Scientist: Which surface of the target does this antibody Fv cover?

Colleague: A short helix, the loop after it and neighbouring strands of a glycosyl hydrolase family 30 beta sandwich domain-containing protein from Bosea. All structures and binding outcomes here are computed predictions, not assay results.

Scientist: The target reads: MLTGNGYLNLRDGSRTEVAYQFAADYDDHRAGYLLFDTAAFDDSSFCHRLTLDCDDGTCVVVVVMNHSDKHLAVTGRVLAPPVEVA

The starting binder reads: VH: QVQLQESGAGLVKPSETLSLTCGVAGGSFSGQYWSWIRQPPGKGLEWIGEIGFKGYAVYNPSLKSRVTISVDTSKSQFSLKLSSVTAADTAVYYCARVSNEDFGFGSLAYWGQGTLVTVSS VL: DIQMTQSPSILSASVGDRVTITCRASQSVYNFLAWYQQKPGKAPTLVIYDATKLQSGVPSRFSGTESGTEFTLTISSLQPDDFATYYCQQYLDTPLTFGQGTKLEIK

The predicted pose of the binder on its target:
């Protein structure tokens, strides 16, 4: 399980601090939970692709599968830095 | 394996509403993301939009003012409505499932066979 | 919006040829890139996902590469069944966008 803190960029343009817990974390694949007060936001803020900026500098593109008032269940992929052609 | 099938009227008059339904068989319907794509005859593919989490949809900005995608979980169906159609909306319309947790996250691995909709007076 | 530009628009080739189709993204899409094959009157079918990975059931003569914002689809020894139109598509962000297509036709 990979855990940490980061900022979730929402569909409405807002940004909120979250804790993450990724149970599946092989290769660039991630699956797990984003923990925060989800009830503070309209559900439309969680639709489709969102970006998670982890405090360790990692960026994860996530899609929300389910939620409660305290968490989002997500799947996602870590973004690799762009490769520049020499 | 999931199977998708488009249905609806193949001929629509200008200024009216194009309405299509995609029936989904096999696999889980709930918690998935679904998409509509169109292709004018002899031309390329255009993404119309997708629908997923709690029935929220995102649309191509080029169509946003005229398009509605909705889902009916009880019937395992999702639908497309495109209002105020013109001849430019004549196309083959495809429904598809958006990959959401497998390899190819966001790609379109499962497509319906497509249905031609002609806009003609 | 992220624009996808394919080249060439039309490619004439013979059975047995090695062919390469190129797709360029207007900004980084990382490996969120797919290639689709479409035959006349049929729906597109997924060939390559995540820029380089072969979809199940697709022959091993198909391969994909990624270098920065440039992506290629290569068919190592062209077969009669491979004459079709090919589209790239980015799926990093909405709106999802396709290249204009490359028609691969018999010489």
């Amino acid at each position: 399980m990979l855990t940490g803190n980061g900022y979730l960029n929402l569909r409405d343009g807002s940004r909120t601090e979250v804790a993450y817990q990724f149970a599946a974390d092989y290769d660039d694949h991630r699956a797990g939970y984003l923990l925060f007060d989800t009830a503070a936001f309209d559900d439309s803020s969680f639709c489709h692709r969102l970006t998670l900026d982890c405090d360790d500098g990692t960026c994860v593109v996530v899609v929300v599968m389910n939620h409660s008032d305290k968490h989002l269940a997500v799947t996602g992929r870590v973004l690799a830095p762009p490769v520049e052609v020499a | 394996q999931v199977q998708l099938q488009e249905s609806g009227a193949g001929l629509v008059k200008p200024s009216e509403t194009l309405s299509l339904t995609c029936g989904v068989a096999g696999g889980s319907f709930s918690g998935q993301y679904w998409s509509w794509i169109r292709q004018p005859p002899g031309k390329g593919l255009e993404w119309i939009g997708e629908i997923g989490f709690k029935g929220y949809a995102v649309y191509n900005p080029s169509l946003k003012s005229r398009v509605t995608i909705s889902v009916d979980t009880s019937k395992s169906q999702f639908s497309l409505k495109l209002s105020s159609v013109t001849a430019a909306d004549t196309a083959v319309y495809y429904c598809a499932r958006v990959s959401n947790e497998d390899f190819g996250f966001g790609s379109l691995a499962y497509w319906g066979q497509g249905t031609l909709v002609t806009v003609s007076s | 919006d992220i624009q996808m530009t394919q080249s060439p628009s039309i490619l004439s080739a013979s059975v047995g040829d090695r062919v390469t189709i190129t797709c360029r993204a207007s900004q980084s899409v990382y490996n969120f890139l797919a290639w689709y094959q479409q035959k006349p009157g049929k729906a597109p079918t997924l060939v390559i996902y995540d820029a380089t990975k072969l979809q199940s059931g697709v022959p091993s003569r198909f391969s994909g590469t990624e270098s920065g914002t440039e992506f290629t689809l290569t068919i190592s020894s062209l077969q009669p069944d491979d004459f079709a139109t090919y589209y790239c598509q980015q799926y990093l962000d909405t709106p999802l966008t396709f290249g204009q297509g490359t028609k691969l036709e018999i010489k």

Colleague: Numbering runs sequentially along each chain. Each mutant is compared with the parent, the best design so far.

Scientist: What is the verdict on heavy F53G with light D50E, L92Y and L96T?

Colleague: Strongly detrimental, by prediction. In the parent, heavy Phe53 in CDR-H2 nestles among target residues including Phe46, Val64 and His67, and light Asp50 forms a salt bridge with target Arg77. The mutant cannot be placed reliably. Losing the ring is a plausible cause, but no swap is isolated.

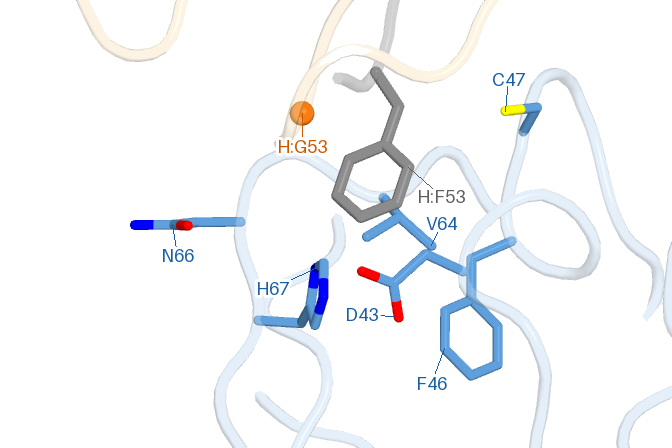
Heavy F53G near target Phe46, Val64 and His67, with the old side chain gray, the new orange and target residues blue. These views use one predicted model apiece and draw its polar contacts as dashes; the text counts only contacts that most of the models share.

Scientist: Does light Y30L make this a weaker binder?

Colleague: Yes, it is predicted to be weaker. This CDR-L1 tyrosine lies against target Leu79 and Ala80. The leucine mutant has no dependable structure, so I can only infer that greasiness alone is insufficient here.

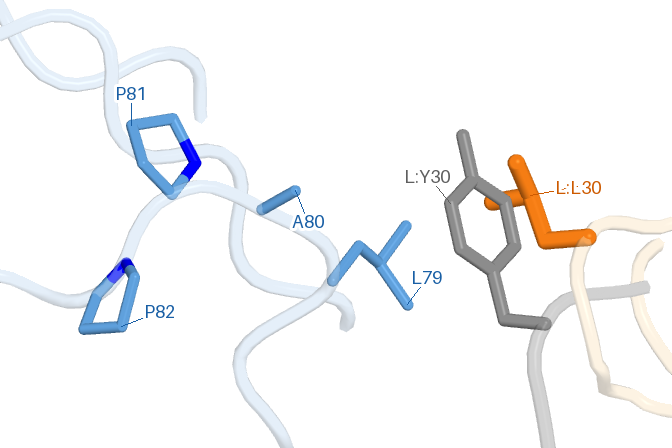
Light Y30L beside target Leu79 and Ala80.

Scientist: Would you keep light Y30N with N31V, or drop it?

Colleague: Either way; predicted binding hardly shifts, so the parent stays. Light Asn30 retains the tyrosine's contacts and adds a hydrogen bond to the target's Ala80 backbone, while light Val31 gives up one to target Arg77. The two may offset each other.

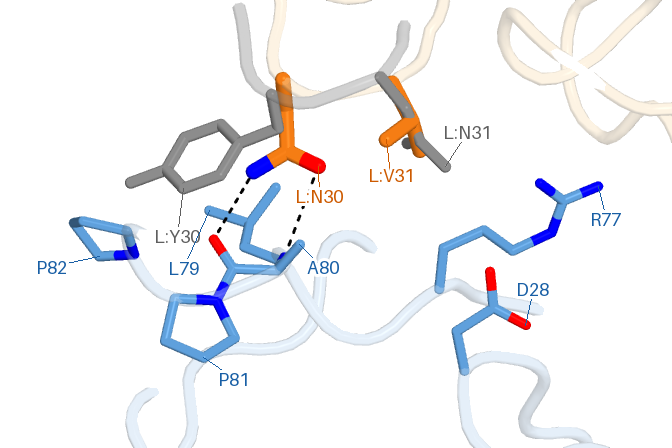
Light Y30N and N31V near target Arg77, Leu79 and Ala80.

Scientist: Would heavy Y33R, E50D and G52K with light N31D disrupt binding?

Colleague: Yes, modelled binding suffers, and the mutant's placement is uncertain. The parent's heavy Tyr33 rests on target His48 and Val63, and heavy Glu50 pairs with target Arg49. New positive charges near that arginine may be unwelcome.

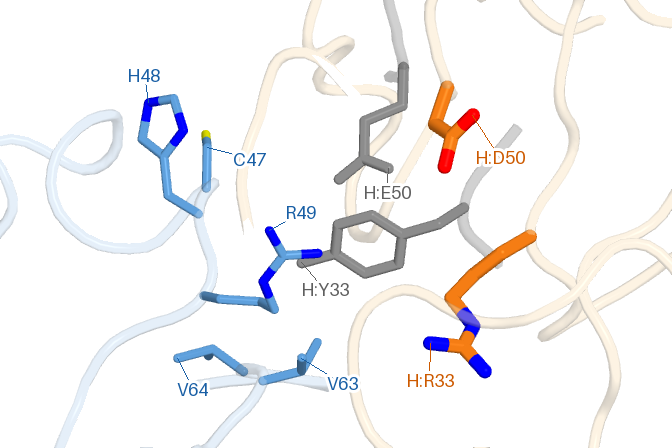
Heavy Y33R and E50D with target His48, Arg49 and Val63.

Scientist: Your verdict on light T94S?

Colleague: Neutral in the predictions. The CDR-L3 threonine only grazes target Arg11, whereas serine meets target His48. Contacts elsewhere come and go without net benefit, and the swap is left behind.

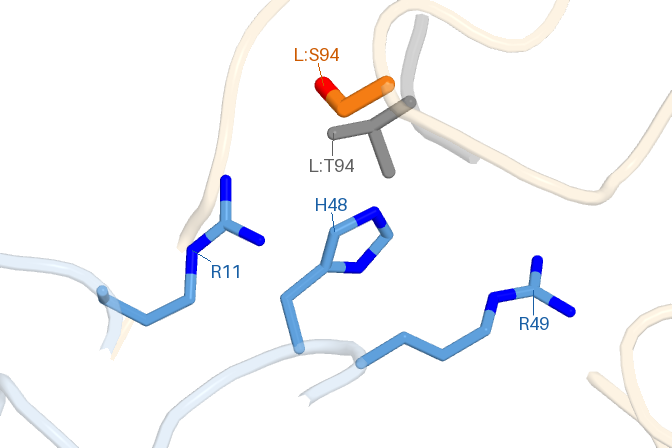
Light T94S among target Arg11, His48 and Arg49.

Scientist: Does heavy I51N weaken the binder?

Colleague: No, computed binding is about the same, and the parent stands. Although this position is in CDR-H2, neither side chain steadily touches the target, which probably explains the tolerance.

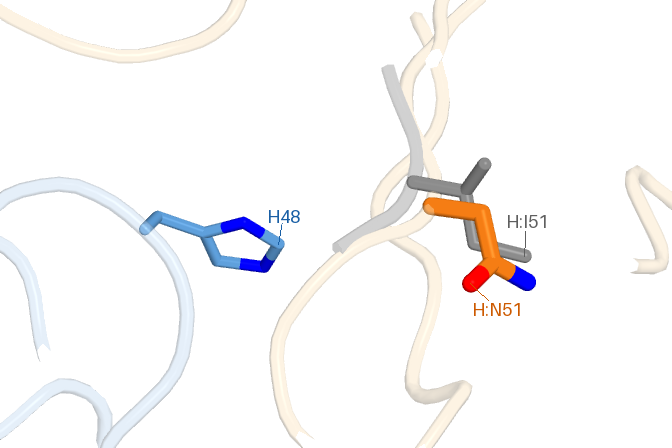
Heavy I51N shown with target His48.

Scientist: Keep or drop heavy Y33W, Y56I and V98Y with light D93Y?

Colleague: Drop it; predicted binding suffers. Heavy Tyr56 lies along the target helix at Asp43, Ser44 and Cys47. Isoleucine removes that flat face while the other swaps add bulk, but without a trustworthy structure the cause stays open.

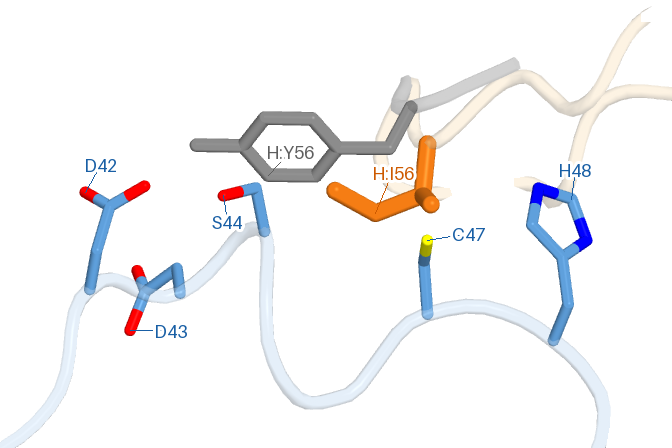
Heavy Y56I, laid onto the parent's pose, by target Asp43, Ser44 and Cys47.

Scientist: Would heavy E50N, K54H and V58M with light Y91W disrupt binding?

Colleague: Yes, severely, by prediction. The parent has salt bridges from heavy Glu50 to target Arg49 and from heavy Lys54 to target Asp43. Losing those charges or enlarging light Tyr91 could contribute, though no clear binding mode emerges to tell us.

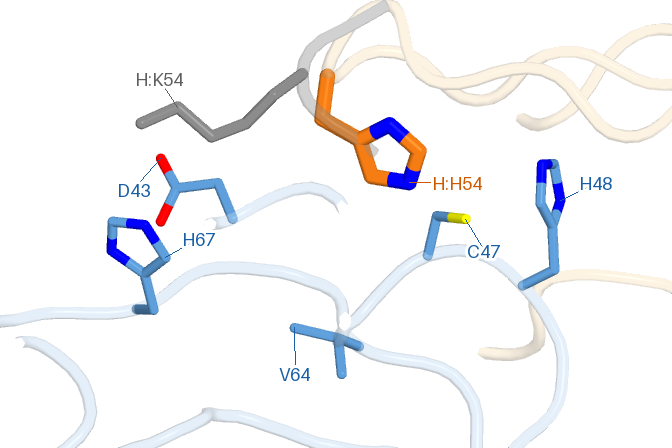
Heavy K54H, laid onto the parent's pose, near target Asp43 and His67.

Scientist: What is the verdict on light L96Q?

Colleague: Neutral, as modelled, so leucine stays. Both side chains merely brush target Arg49, suggesting that polarity matters little at this CDR-L3 position.

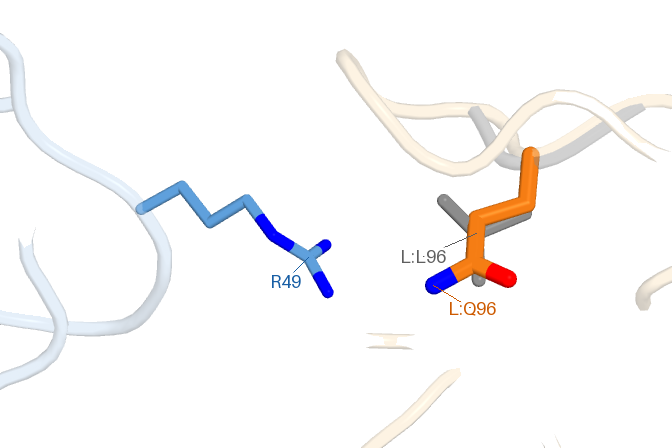
Light L96Q beside target Arg49.

Scientist: Does light Y91G make it a weaker binder?

Colleague: No, a far stronger one by prediction, and it becomes the parent. The tyrosine bonds to target Arg49 through its backbone, which glycine does too. Heavy Phe105 now reaches target Arg49 and Val61, although light Asn31 loses its hydrogen bond to target Arg77. I infer that the ring obstructs CDR-H3, and that removing it lets the loop settle.

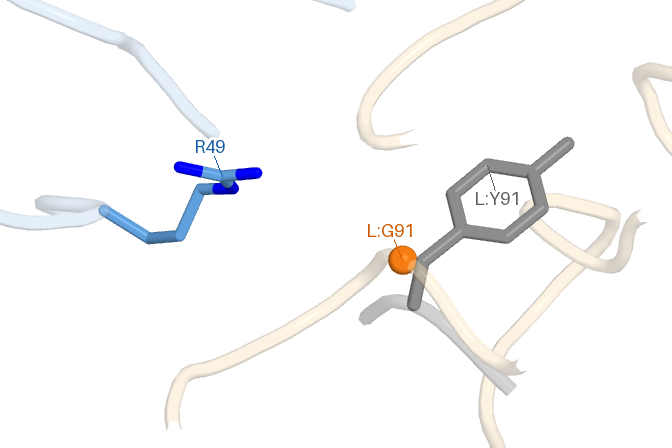
Light Y91G beside target Arg49.

Scientist: Would you keep light Y30M with G91W?

Colleague: Drop it; expected binding falls sharply, with no reliable placement. A large ring at light position 91 fits the crowding idea, but light Tyr30, which contacts target Leu79, is replaced too and may share the blame.

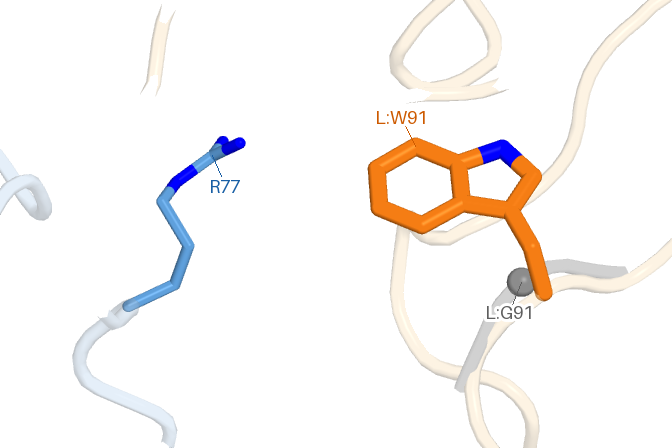
Light G91W, laid onto the parent's pose, with target Arg77.

Scientist: Would heavy F29I with N100F disrupt binding?

Colleague: No, the pair enhances predicted binding and is carried forward. Heavy Asn100 in CDR-H3 offers a backbone hydrogen bond to target Thr75. Phenylalanine instead leans on target Arg49 and Val63, while heavy Glu101 picks up a bond to that threonine. Heavy position 29 makes no steady contact either way, so the new nonpolar packing is a plausible explanation, though the swaps are not separated.

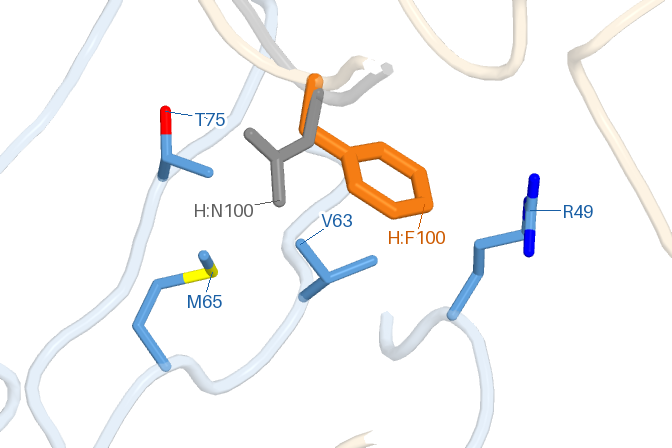
Heavy N100F among target Arg49, Val63 and Thr75.

Scientist: Your verdict on heavy K54L with E101S?

Colleague: Neutral by computation, so the parent is unchanged. Heavy Leu54 still touches target Asp43 and His67 without the salt bridge, and heavy Ser101 loses the hydrogen bond to target Thr75. Such polar links may gain little over contact with water.

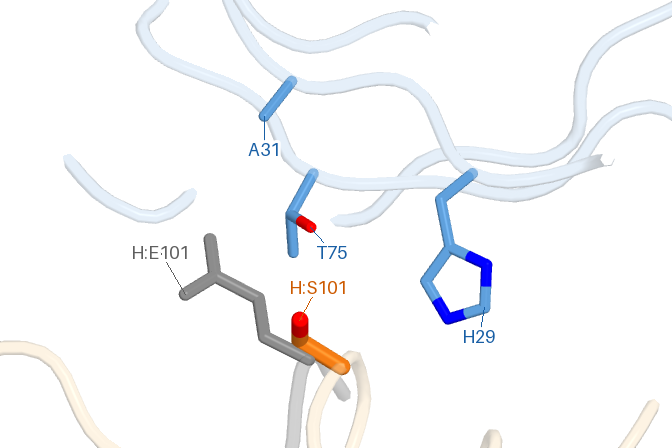
Heavy E101S near target His29, Ala31 and Thr75.

Scientist: Does heavy Y56W with G104R weaken binding?

Colleague: Yes, in the model. Heavy Trp56 gains a backbone hydrogen bond to target His48 but leaves target Asp43. Heavy Arg104, like the glycine, only skims target Arg77, and heavy Glu101 lets go of target Thr75. Either extra bulk or neighbouring positive charges could unsettle the loops.

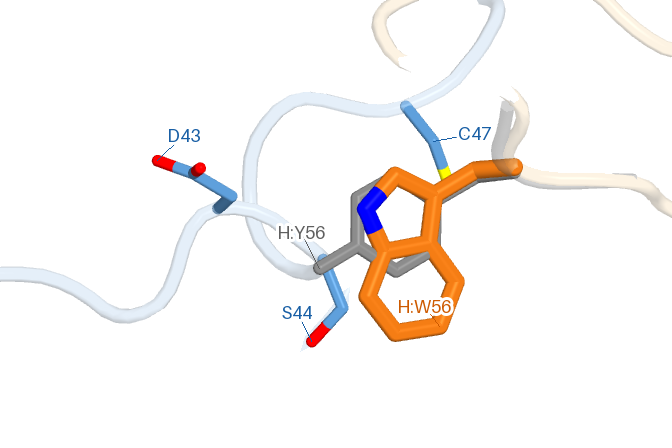
Heavy Y56W by target Asp43, Ser44 and Cys47.

Scientist: Keep or drop heavy Y33F, E50Q, F53M and G104Y?

Colleague: Drop it; predicted binding suffers badly. Lacking a hydroxyl, heavy Phe33 loses the hydrogen bond to the target's Val64 backbone. Heavy Gln50 forfeits the bridge to target Arg49, heavy Met53 misses target Asp43 and Asn66, and heavy Tyr104 finds no steady partner. Several losses may add up.

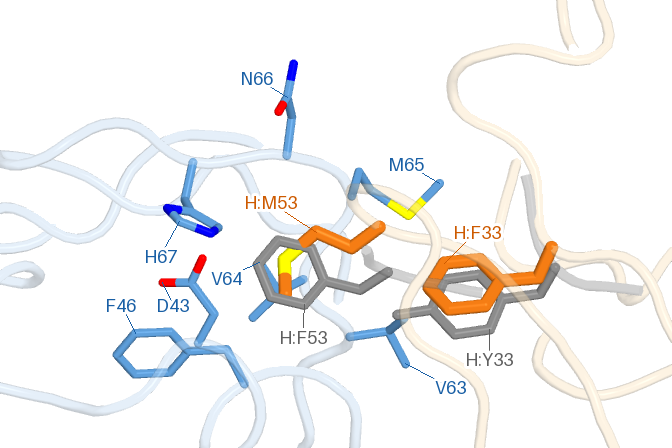
Heavy F53M and Y33F with target Phe46, Val63, Val64 and His67.

Scientist: Would heavy Y56F and G106Y with light F32L and L92F disrupt binding?

Colleague: No, modelled binding improves, making this the parent. Heavy Tyr106 covers target Arg49 and Val63, where glycine offers almost nothing. Light Phe92 takes up target Val61 and Leu79 as light Leu32 withdraws from them, and heavy Phe56 keeps the helix contacts. Added aromatic packing may outweigh the lost bridge between heavy Glu50 and target Arg49, but the credit belongs to the set.

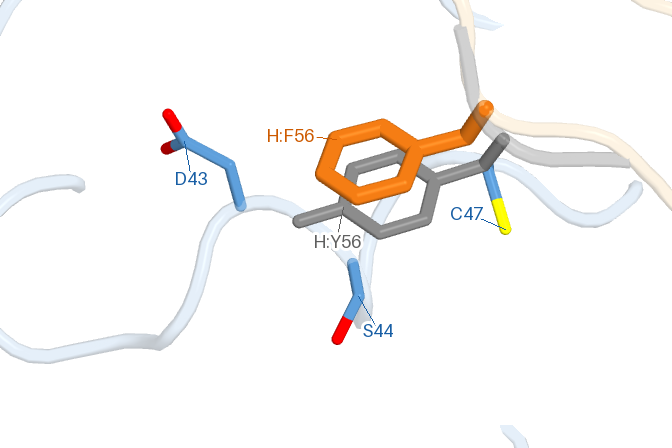
Heavy Y56F by target Asp43, Ser44 and Cys47.

Scientist: What is the verdict on heavy Y33Q, F53Y and F105E with light F92W?

Colleague: Highly detrimental, by prediction, and the binder shifts on the target. Heavy Gln33 loses the bond to target Val64. Heavy Phe105 spans target Arg49, Val61, Gly76 and Arg77, whereas glutamate retains only the last, and light Trp92 also leaves that valine. A new hydrogen bond from heavy Tyr53 to target His67 apparently cannot compensate.

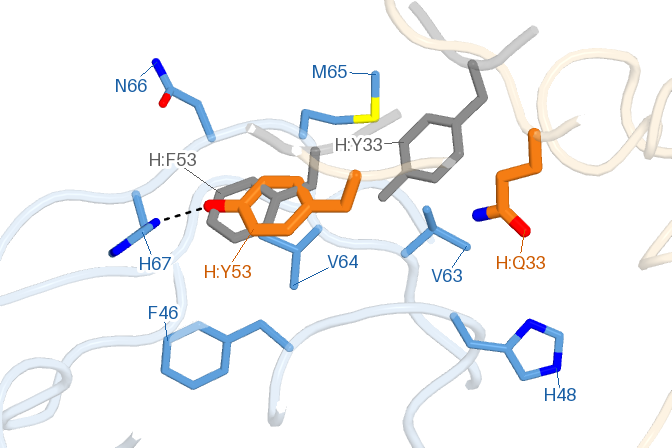
Heavy F53Y and Y33Q with target Phe46, Val64 and His67.

Scientist: Does heavy F100Y with Y106G make a weaker binder?

Colleague: Yes, weaker as computed. Heavy Tyr100 adds a hydrogen bond to target Arg49, but heavy Gly106 gives up the packing against that arginine and target Val63, and light Asp93 loses its salt bridge to the same arginine. This supports a ring at heavy position 106 without isolating it.

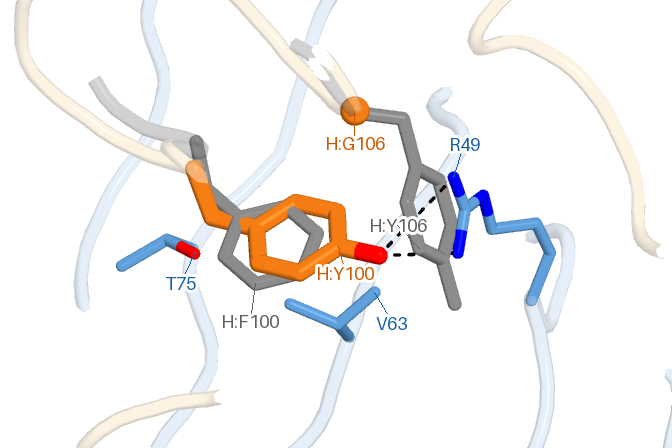
Heavy F100Y and Y106G near target Arg49, Val63 and Thr75.

Scientist: Which design comes out best overall?

Colleague: The one carrying heavy F29I, Y56F, N100F and G106Y with light F32L, Y91G and L92F. It is predicted to bind far better than the start, with a confidently modelled interface, and reads: VH: QVQLQESGAGLVKPSETLSLTCGVAGGSISGQYWSWIRQPPGKGLEWIGEIGFKGFAVYNPSLKSRVTISVDTSKSQFSLKLSSVTAADTAVYYCARVSFEDFGFYSLAYWGQGTLVTVSS VL: DIQMTQSPSILSASVGDRVTITCRASQSVYNLLAWYQQKPGKAPTLVIYDATKLQSGVPSRFSGTESGTEFTLTISSLQPDDFATYYCQQGFDTPLTFGQGTKLEIK

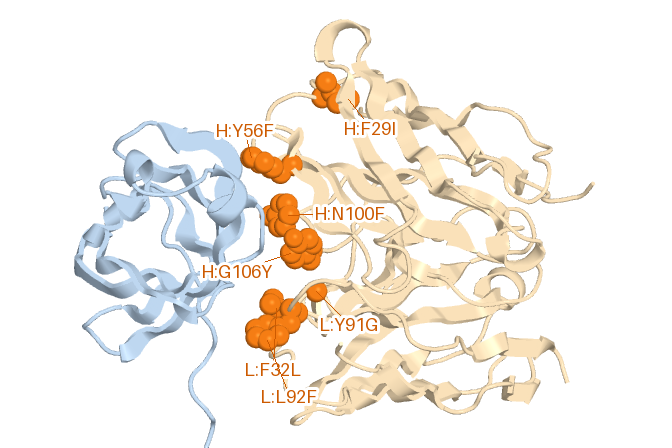
The whole final complex, with the target pale blue, the binder pale orange and side chains that differ from the start as orange spheres.

Scientist: So what does this target want from a binder?

Colleague: The predictions favor aromatic rings over the target's Val61, Val63 and Leu79 and alongside its Arg49, supplied by heavy Phe100, Phe105 and Tyr106 and light Phe92. They also favor glycine at light position 91, the only swap that improves predicted binding when made alone, probably by making room.

Around the target helix, they favor heavy Phe53 and a phenylalanine or tyrosine at heavy position 56, with heavy Tyr33 bonding to the nearby backbone of target Val64. Light Tyr30 covers target Leu79. Acidic side chains meet the target's arginines, light Asp50 at Arg77 and light Asp93 at Arg11 and Arg49, while the charges on heavy Lys54 and Glu101 look dispensable when removed together.

The predictions argue against a bulky ring at light position 91 and leucine at light position 30. Less certainly, because those swaps come in groups, they also disfavor replacing heavy Tyr33 or Phe53, or stripping the rings from heavy positions 105 and 106.